The site in this case poses a problem of mixed chemistry. On a DUF6894 domain-containing protein from Mesorhizobium, aromatic and methionine side chains lie beside a helical stretch rich in glutamate, so a binder has to cover nonpolar surface while accommodating negative charge. All structures and effects on binding here are computed predictions, presumably reasonable guesses but not measurements.

Target sequence: MPLYFFDFSDTGESYPDTVGTGLISFDAAKDEAVRALMEMAREMLPDGAYRELTFKVRDETGRQLVQVTIKFELQTN

Starting nanobody sequence: EVQLLESGGGEVQPGGSLRLSCAASGFPVSSFYMHWYRQAPGKQREWVSTIKTDGSTEYASSVKGRFTISRDNAKNTLYLQMSSLRAEDTAVYYCAKSYYVGGSPLPFLYWGQGTLVTVKP

A model of the two together, with the target as the first chain:
Amino acid sequence: MPLYFFDFSDTGESYPDTVGTGLISFDAAKDEAVRALMEMAREMLPDGAYRELTFKVRDETGRQLVQVTIKFELQTN
Amino acid sequence: EVQLLESGGGEVQPGGSLRLSCAASGFPVSSFYMHWYRQAPGKQREWVSTIKTDGSTEYASSVKGRFTISRDNAKNTLYLQMSSLRAEDTAVYYCAKSYYVGGSPLPFLYWGQGTLVTVKP
Repeated sequence: MPLYFFDFSDTGESYPDTVGTGLISFDAAKDEAVRALMEMAREMLPDGAYRELTFKVRDETGRQLVQVTIKFELQTN
Repeated sequence: EVQLLESGGGEVQPGGSLRLSCAASGFPVSSFYMHWYRQAPGKQREWVSTIKTDGSTEYASSVKGRFTISRDNAKNTLYLQMSSLRAEDTAVYYCAKSYYVGGSPLPFLYWGQGTLVTVKP
């Protein structure tokens, strides 16, 4: 199976994936990144006035294939 | 809604025992690696024990043989049985739930609020 890497960031703090995960396709990797991000957002947000959670999906060559971001922003006027 | 509620903390004499509970809601405890951590005054939060989805357990060397992690899937509750307690075990104890991507655990945990354990000198 092709290997995909899920680099995570939380409001500028980066957590690169050095292990990788075998998945059957790019669409499967994209869907997994979305699923994980939605779970984390549901359980971790809201937290303060601003938070940005991102997965960047890379292939074995290091090429970034997709970025998925959930941004929470609370503005009081 | 995900929630972790710790209880069972209190004061105990050296050599004594306590059982901590962590009632979970919003997810089944059996589907996630579940952990106990502790934070002594003025120290960083440190790992104590983990129970994996298959039921296997791991312990920090400082507590191995004295502490036992377990869970009751019907009550959706995580436990830490502590025995032979020492002054250095004094800390706030937190239960925590792992997150995953692609079957790999992320370096983030969902934290409970903590329960204080004090071992009198």

Numbering is sequential along each chain and follows no antibody convention. The nanobody engages mainly through its third hypervariable loop, CDR3, which meets the target's helical residues between Glu32 and Met44, its strand residues Phe6, Phe8 and Phe55, and Tyr15. Each candidate is made from the running best, initially the starting nanobody, and compared with it.

## Candidate 1: V101R

The binder's Val101, in CDR3, rests against the target's Phe6, Ala36 and Phe55. The V101R variant is predicted to bind far worse and is set aside. No reliable bound arrangement emerges, probably because a long, charged arginine is ill suited to the nonpolar space that valine occupies.

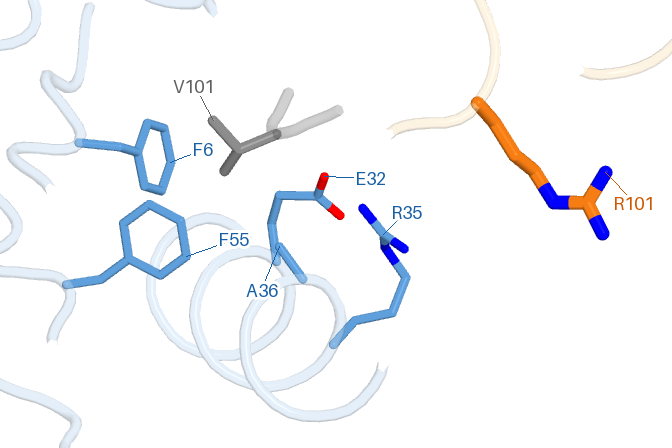
V101R laid onto the earlier pose, with the old side chain in gray, the new one in orange, and target residues including Phe6, Ala36 and Phe55 in blue. Each close-up shows one of several predicted models, with close polar atoms joined by dashes; the text counts only contacts that most of the models share.

## Candidate 2: V29I

Val29, in the binder's CDR1, has no consistent contact with the target. Introduce V29I and the result is essentially no shift in predicted binding. Isoleucine makes no lasting contact either, so its extra carbon presumably matters little to the interface. Valine is retained.

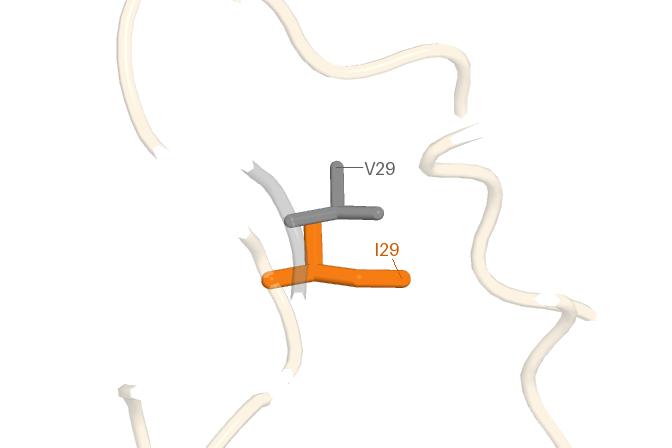
V29I, with no target residue near enough to be drawn.

## Candidate 3: Y99K

Tyr99, in CDR3, lies against the target's Glu39, Met40, Glu43 and Met44 and forms a hydrogen bond with Glu43. When Y99K is introduced, the modelled complex is far weaker, so tyrosine stays. The variant cannot be placed with confidence. Lysine might attract the glutamates, but charge apparently cannot replace a broad ring with a polar tip.

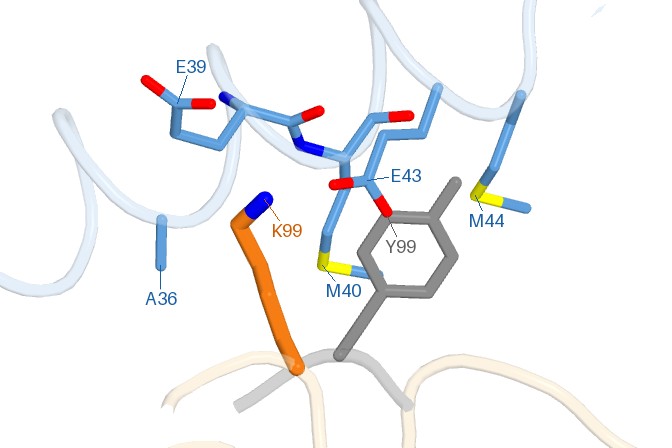
Y99K beside the target's Glu39, Met40, Glu43 and Met44.

## Candidate 4: V101N

This mutation puts a small amide in place of the binder's Val101, which touches the target's Phe6, Ala36 and Phe55. The V101N variant is expected to bind far worse and is dropped. Its position on the target is uncertain. Asparagine is near valine in size but differs in shape, and its amide would probably give up water without gaining hydrogen-bond partners.

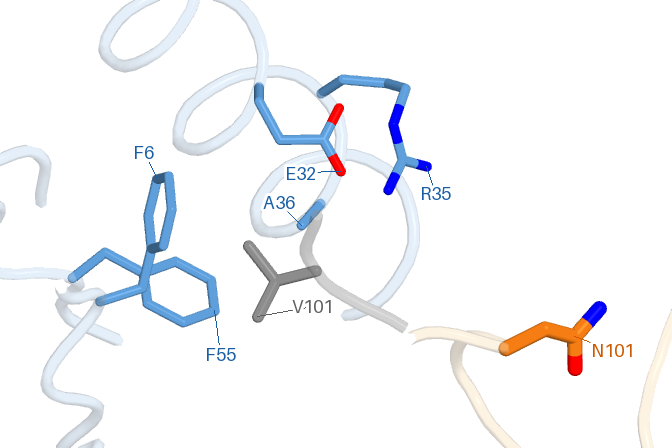
V101N laid onto the earlier pose, near the target's Phe6, Ala36 and Phe55.

## Candidate 5: V101L

Leucine offers a different hydrocarbon where the binder's Val101 meets the target's Phe6, Ala36 and Phe55. Introduce V101L and predicted binding declines steeply, leaving the running best unchanged. No dependable complex is found. Nonpolar character alone seems insufficient: leucine is larger and branches farther from the backbone, which may spoil a close fit.

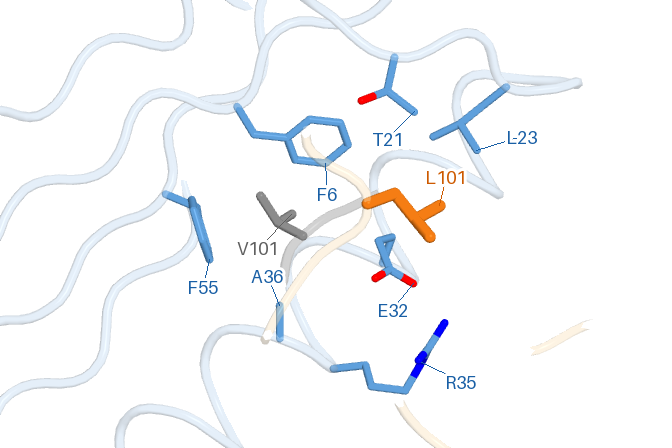
V101L among target residues including Phe6, Leu23, Ala36 and Phe55.

## Candidate 6: V101M

Methionine brings a flexible, unbranched chain to the spot where the binder's Val101 contacts the target's Phe6, Ala36 and Phe55. When V101M is introduced, the computed complex is far weaker, and valine remains. The new contacts cannot be assigned reliably. Flexibility apparently does not make up for the loss of valine's short, branched shape.

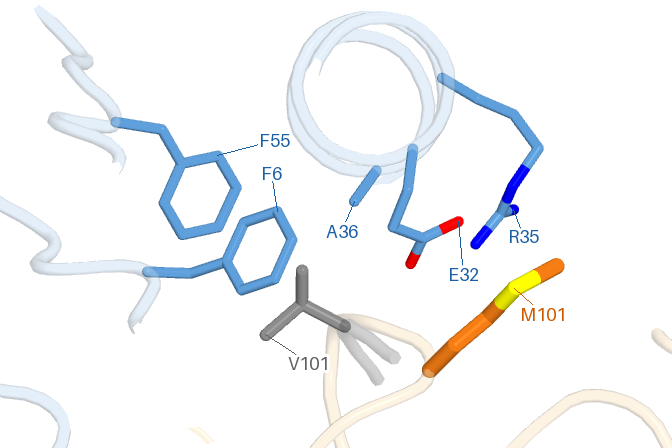
V101M with the target's Phe6, Glu32, Arg35, Ala36 and Phe55.

## Candidate 7: G102Q

Gly102, in CDR3, makes a backbone hydrogen bond to the target's Glu32. The G102Q variant is predicted to bind far worse and is not kept. It has no well-defined binding geometry. Glycine permits close approach and unusual backbone angles, and adding a side chain could compromise either.

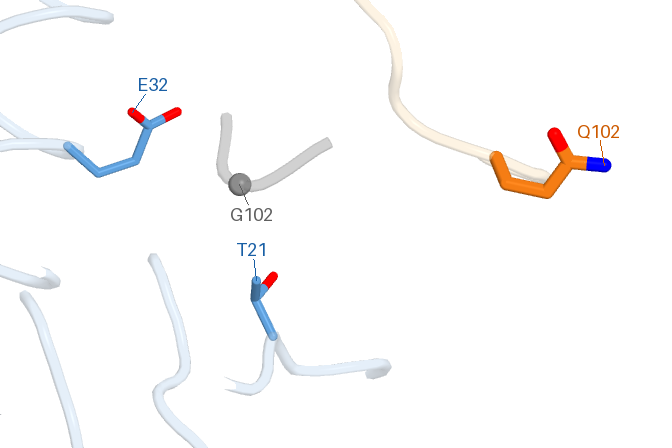
G102Q laid onto the earlier pose, beside the target's Thr21 and Glu32.

## Candidate 8: V101P

Here a compact ring replaces the binder's Val101, the neighbour of the target's Phe6, Ala36 and Phe55. Introduce V101P and the prediction is a large decline in binding, so the mutation is discarded. No trustworthy placement results. Proline is small and nonpolar, but it curls back onto the backbone, probably failing to fill valine's space and perhaps bending the loop.

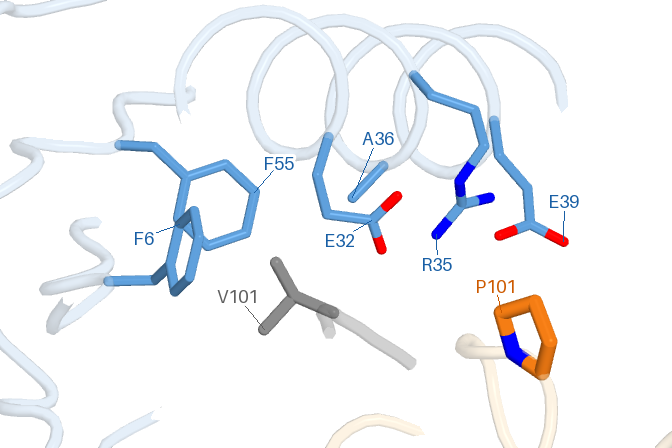
V101P laid onto the earlier pose, with target residues including Phe6, Ala36 and Phe55.

## Candidate 9: Y99M

The binder's Tyr99 covers the target's Glu39, Met40, Glu43 and Met44, with a hydrogen bond to Glu43. When Y99M is introduced, the complex is predicted to be far weaker, and the running best stands. The variant's bound geometry is unresolved. Methionine could suit the target's own methionines, but it lacks the flat face and hydroxyl that seem to serve this mixed surface.

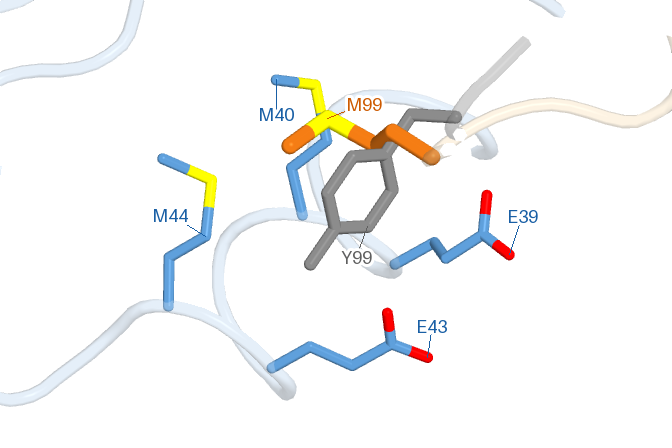
Y99M laid onto the earlier pose, against the target's Glu39, Met40, Glu43 and Met44.

## Candidate 10: F32Y

The binder's Phe32, in CDR1, only grazes the target's Glu39. The F32Y variant is predicted to bind better and becomes the running best. Tyr32 now leans against Glu39 and forms a hydrogen bond with it. The gain plausibly comes from the added hydroxyl, which gives the carboxylate a donor while the aromatic ring is preserved.

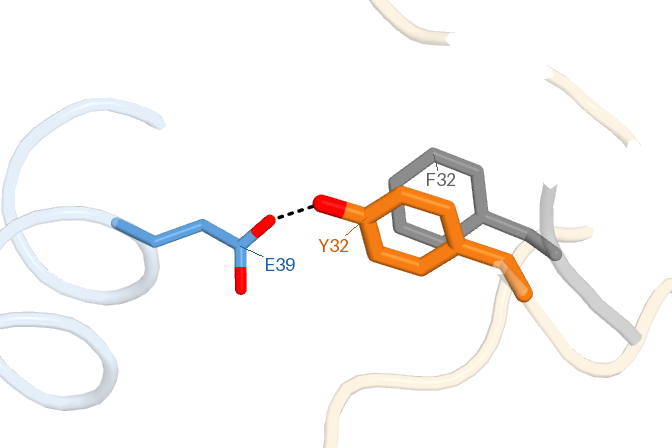
F32Y next to the target's Glu39.

## Candidate 11: G102H

In the design carrying F32Y, histidine replaces the binder's Gly102, which has a backbone hydrogen bond to the target's Glu32. Introduce G102H and computed binding falls sharply, so glycine is kept. The variant finds no convincing seat on the target. As with glutamine, the side chain may crowd a close approach or disfavour the loop's conformation.

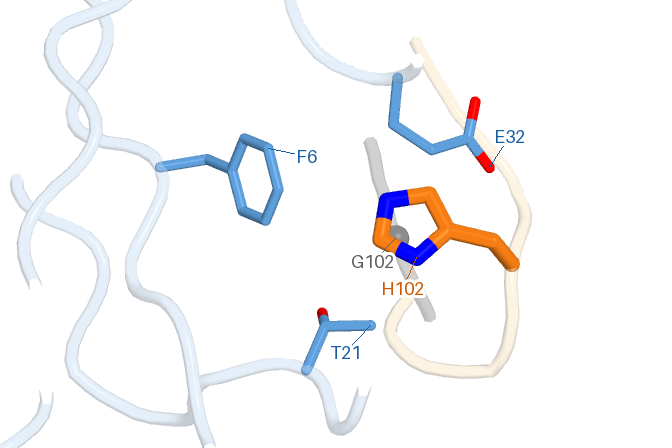
G102H near the target's Phe6, Thr21 and Glu32.

## Candidate 12: L106D

Leu106, in CDR3, nestles against the target's Met40 and Phe55. When L106D is introduced, the modelled complex is far weaker, and leucine stays. No reliable contacts can be described for aspartate. A short, strongly hydrated carboxylate would probably be costly to bury here and would cover less of the nonpolar surface.

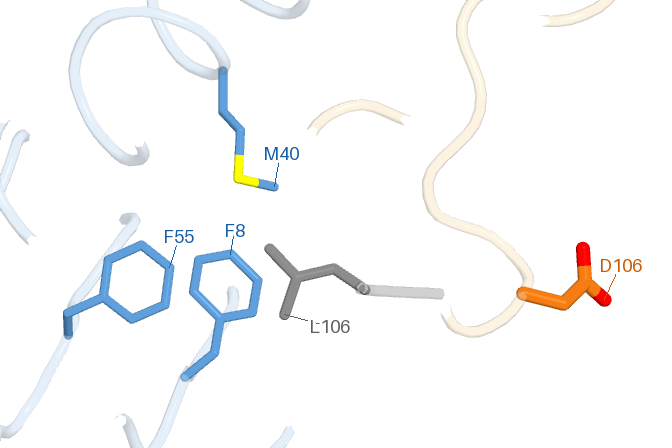
L106D laid onto the earlier pose, by the target's Phe8, Met40 and Phe55.

## Candidate 13: F108M

In the running best, Phe108 of CDR3 contacts the target's Phe8, Asp10, Tyr15, Met40 and Met44. The F108M variant is expected to bind better, and the mutation is carried forward with F32Y. Met108 still touches Phe8, Asp10 and Met44 but gives up Tyr15 and Met40. A flexible chain may settle with less strain, although the contacts alone do not explain the gain.

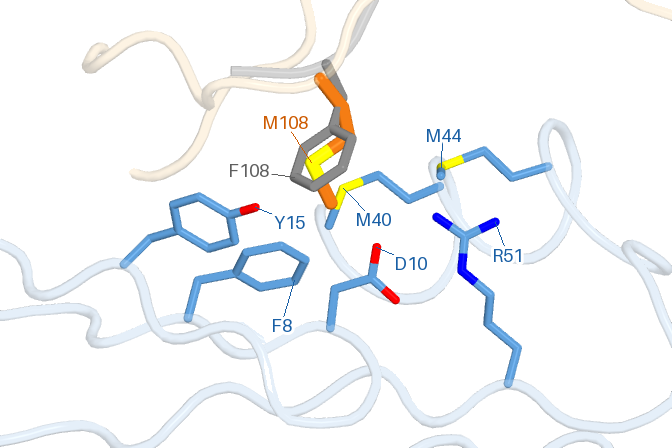
F108M among target residues including Phe8, Asp10, Tyr15, Met40 and Met44.

## Candidate 14: G102K

With F32Y+F108M in place, the binder's Gly102 makes backbone hydrogen bonds to the target's Thr21 and Glu32. Introduce G102K and a large loss of binding is predicted, so the mutation is rejected. The bound arrangement is again uncertain. Any attraction between lysine and Glu32 seems outweighed by the loss of glycine's small size or backbone freedom.

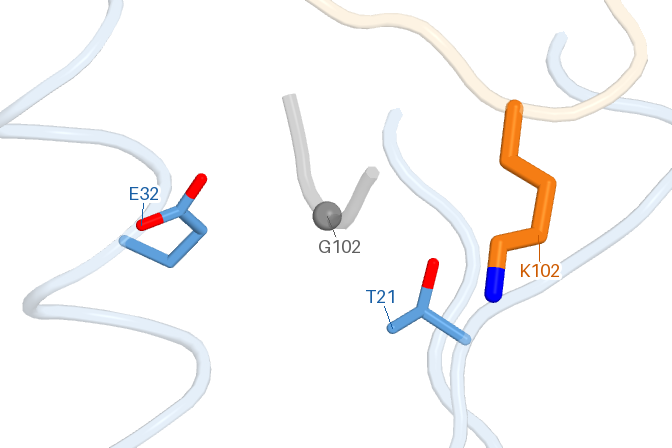
G102K laid onto the earlier pose, alongside the target's Thr21 and Glu32.

## Candidate 15: Y99I

A branched hydrocarbon replaces the binder's Tyr99, which spans the target's Glu39, Met40, Glu43 and Met44 and hydrogen-bonds to Glu43. When Y99I is introduced, the computed complex is far weaker, and tyrosine is retained. The variant has no clear placement. Like lysine and methionine, isoleucine removes ring and hydroxyl together, so their separate contributions remain unknown.

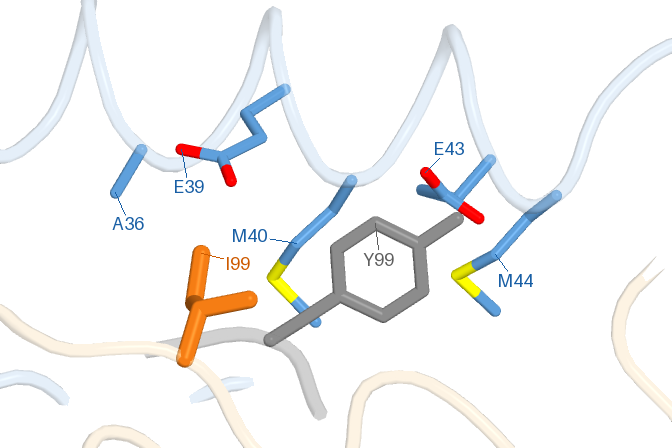
Y99I with the target's Ala36, Glu39, Met40, Glu43 and Met44.

## Candidate 16: Y100M

Tyr100, in CDR3, engages the target's Arg35 through a backbone hydrogen bond. The Y100M variant is predicted to bind better and becomes the running best. Met100 keeps the same bond, so the contacts offer no explanation. An indirect effect on the loop's shape is one possibility.

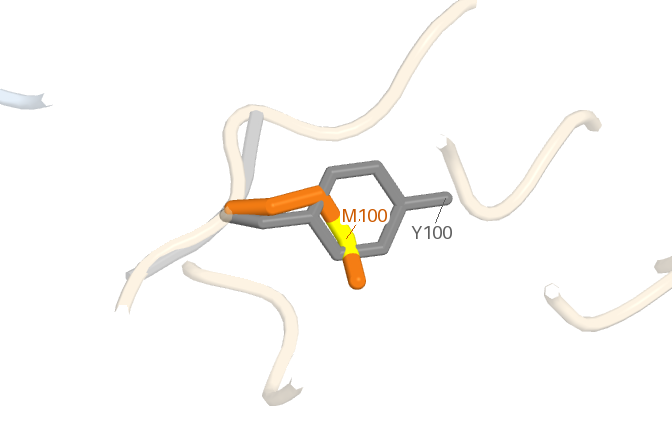
Y100M, with no target residue close enough to be shown.

## What the site asks of a binder

The best design overall carries F32Y+Y100M+F108M. It is predicted to bind far better than the starting nanobody, and its interface is modelled with confidence.

Final sequence: EVQLLESGGGEVQPGGSLRLSCAASGFPVSSYYMHWYRQAPGKQREWVSTIKTDGSTEYASSVKGRFTISRDNAKNTLYLQMSSLRAEDTAVYYCAKSYMVGGSPLPMLYWGQGTLVTVKP

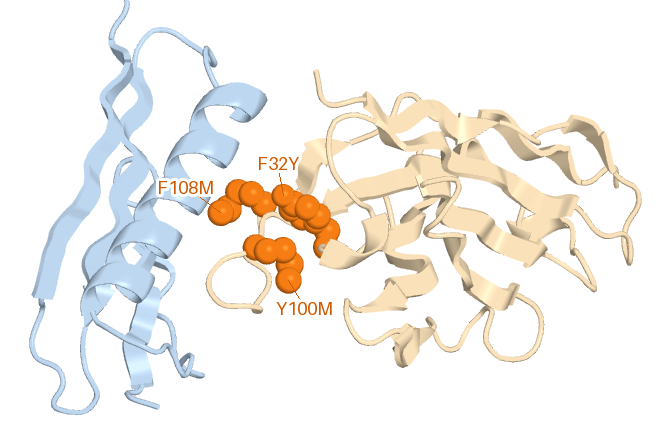
The whole final complex, with the target in pale blue, the binder in pale orange and the side chains that differ from the start as orange spheres.

The predictions favor a CDR3 that fits the nonpolar surface closely. At binder position 101 they favor valine, short and branched, against the target's Phe6, Ala36 and Phe55. At position 106 they favor a nonpolar side chain such as leucine, which in the final complex meets the target's Phe8, Met40 and Phe55. Position 99 is best served by tyrosine, which lies across methionines and glutamates and bonds to the target's Glu43. Position 102 calls for glycine, with its backbone bonds to the target's Thr21 and Glu32.

Around this core, the predictions favor polar partners for the acidic helix. The binder's Tyr32 hydrogen-bonds to the target's Glu39, and its Lys97 forms salt bridges with Glu39 and Glu43, while its Val2 and Tyr110 also touch Glu43. Of these binder positions, only 32 is tested by mutation. Methionine is preferred to the original aromatic residue at binder position 108, beside the target's Phe8 and Met44, and at position 100, although the reasons are unclear.

The changes to avoid, on these predictions, are longer, polar or cyclic replacements for the binder's Val101, a side chain at position 102, a nonaromatic residue at 99 and a negative charge at 106. A nearby glutamate is not sufficient reason to add lysine, since matching charge appears unable to compensate for lost shape at this site.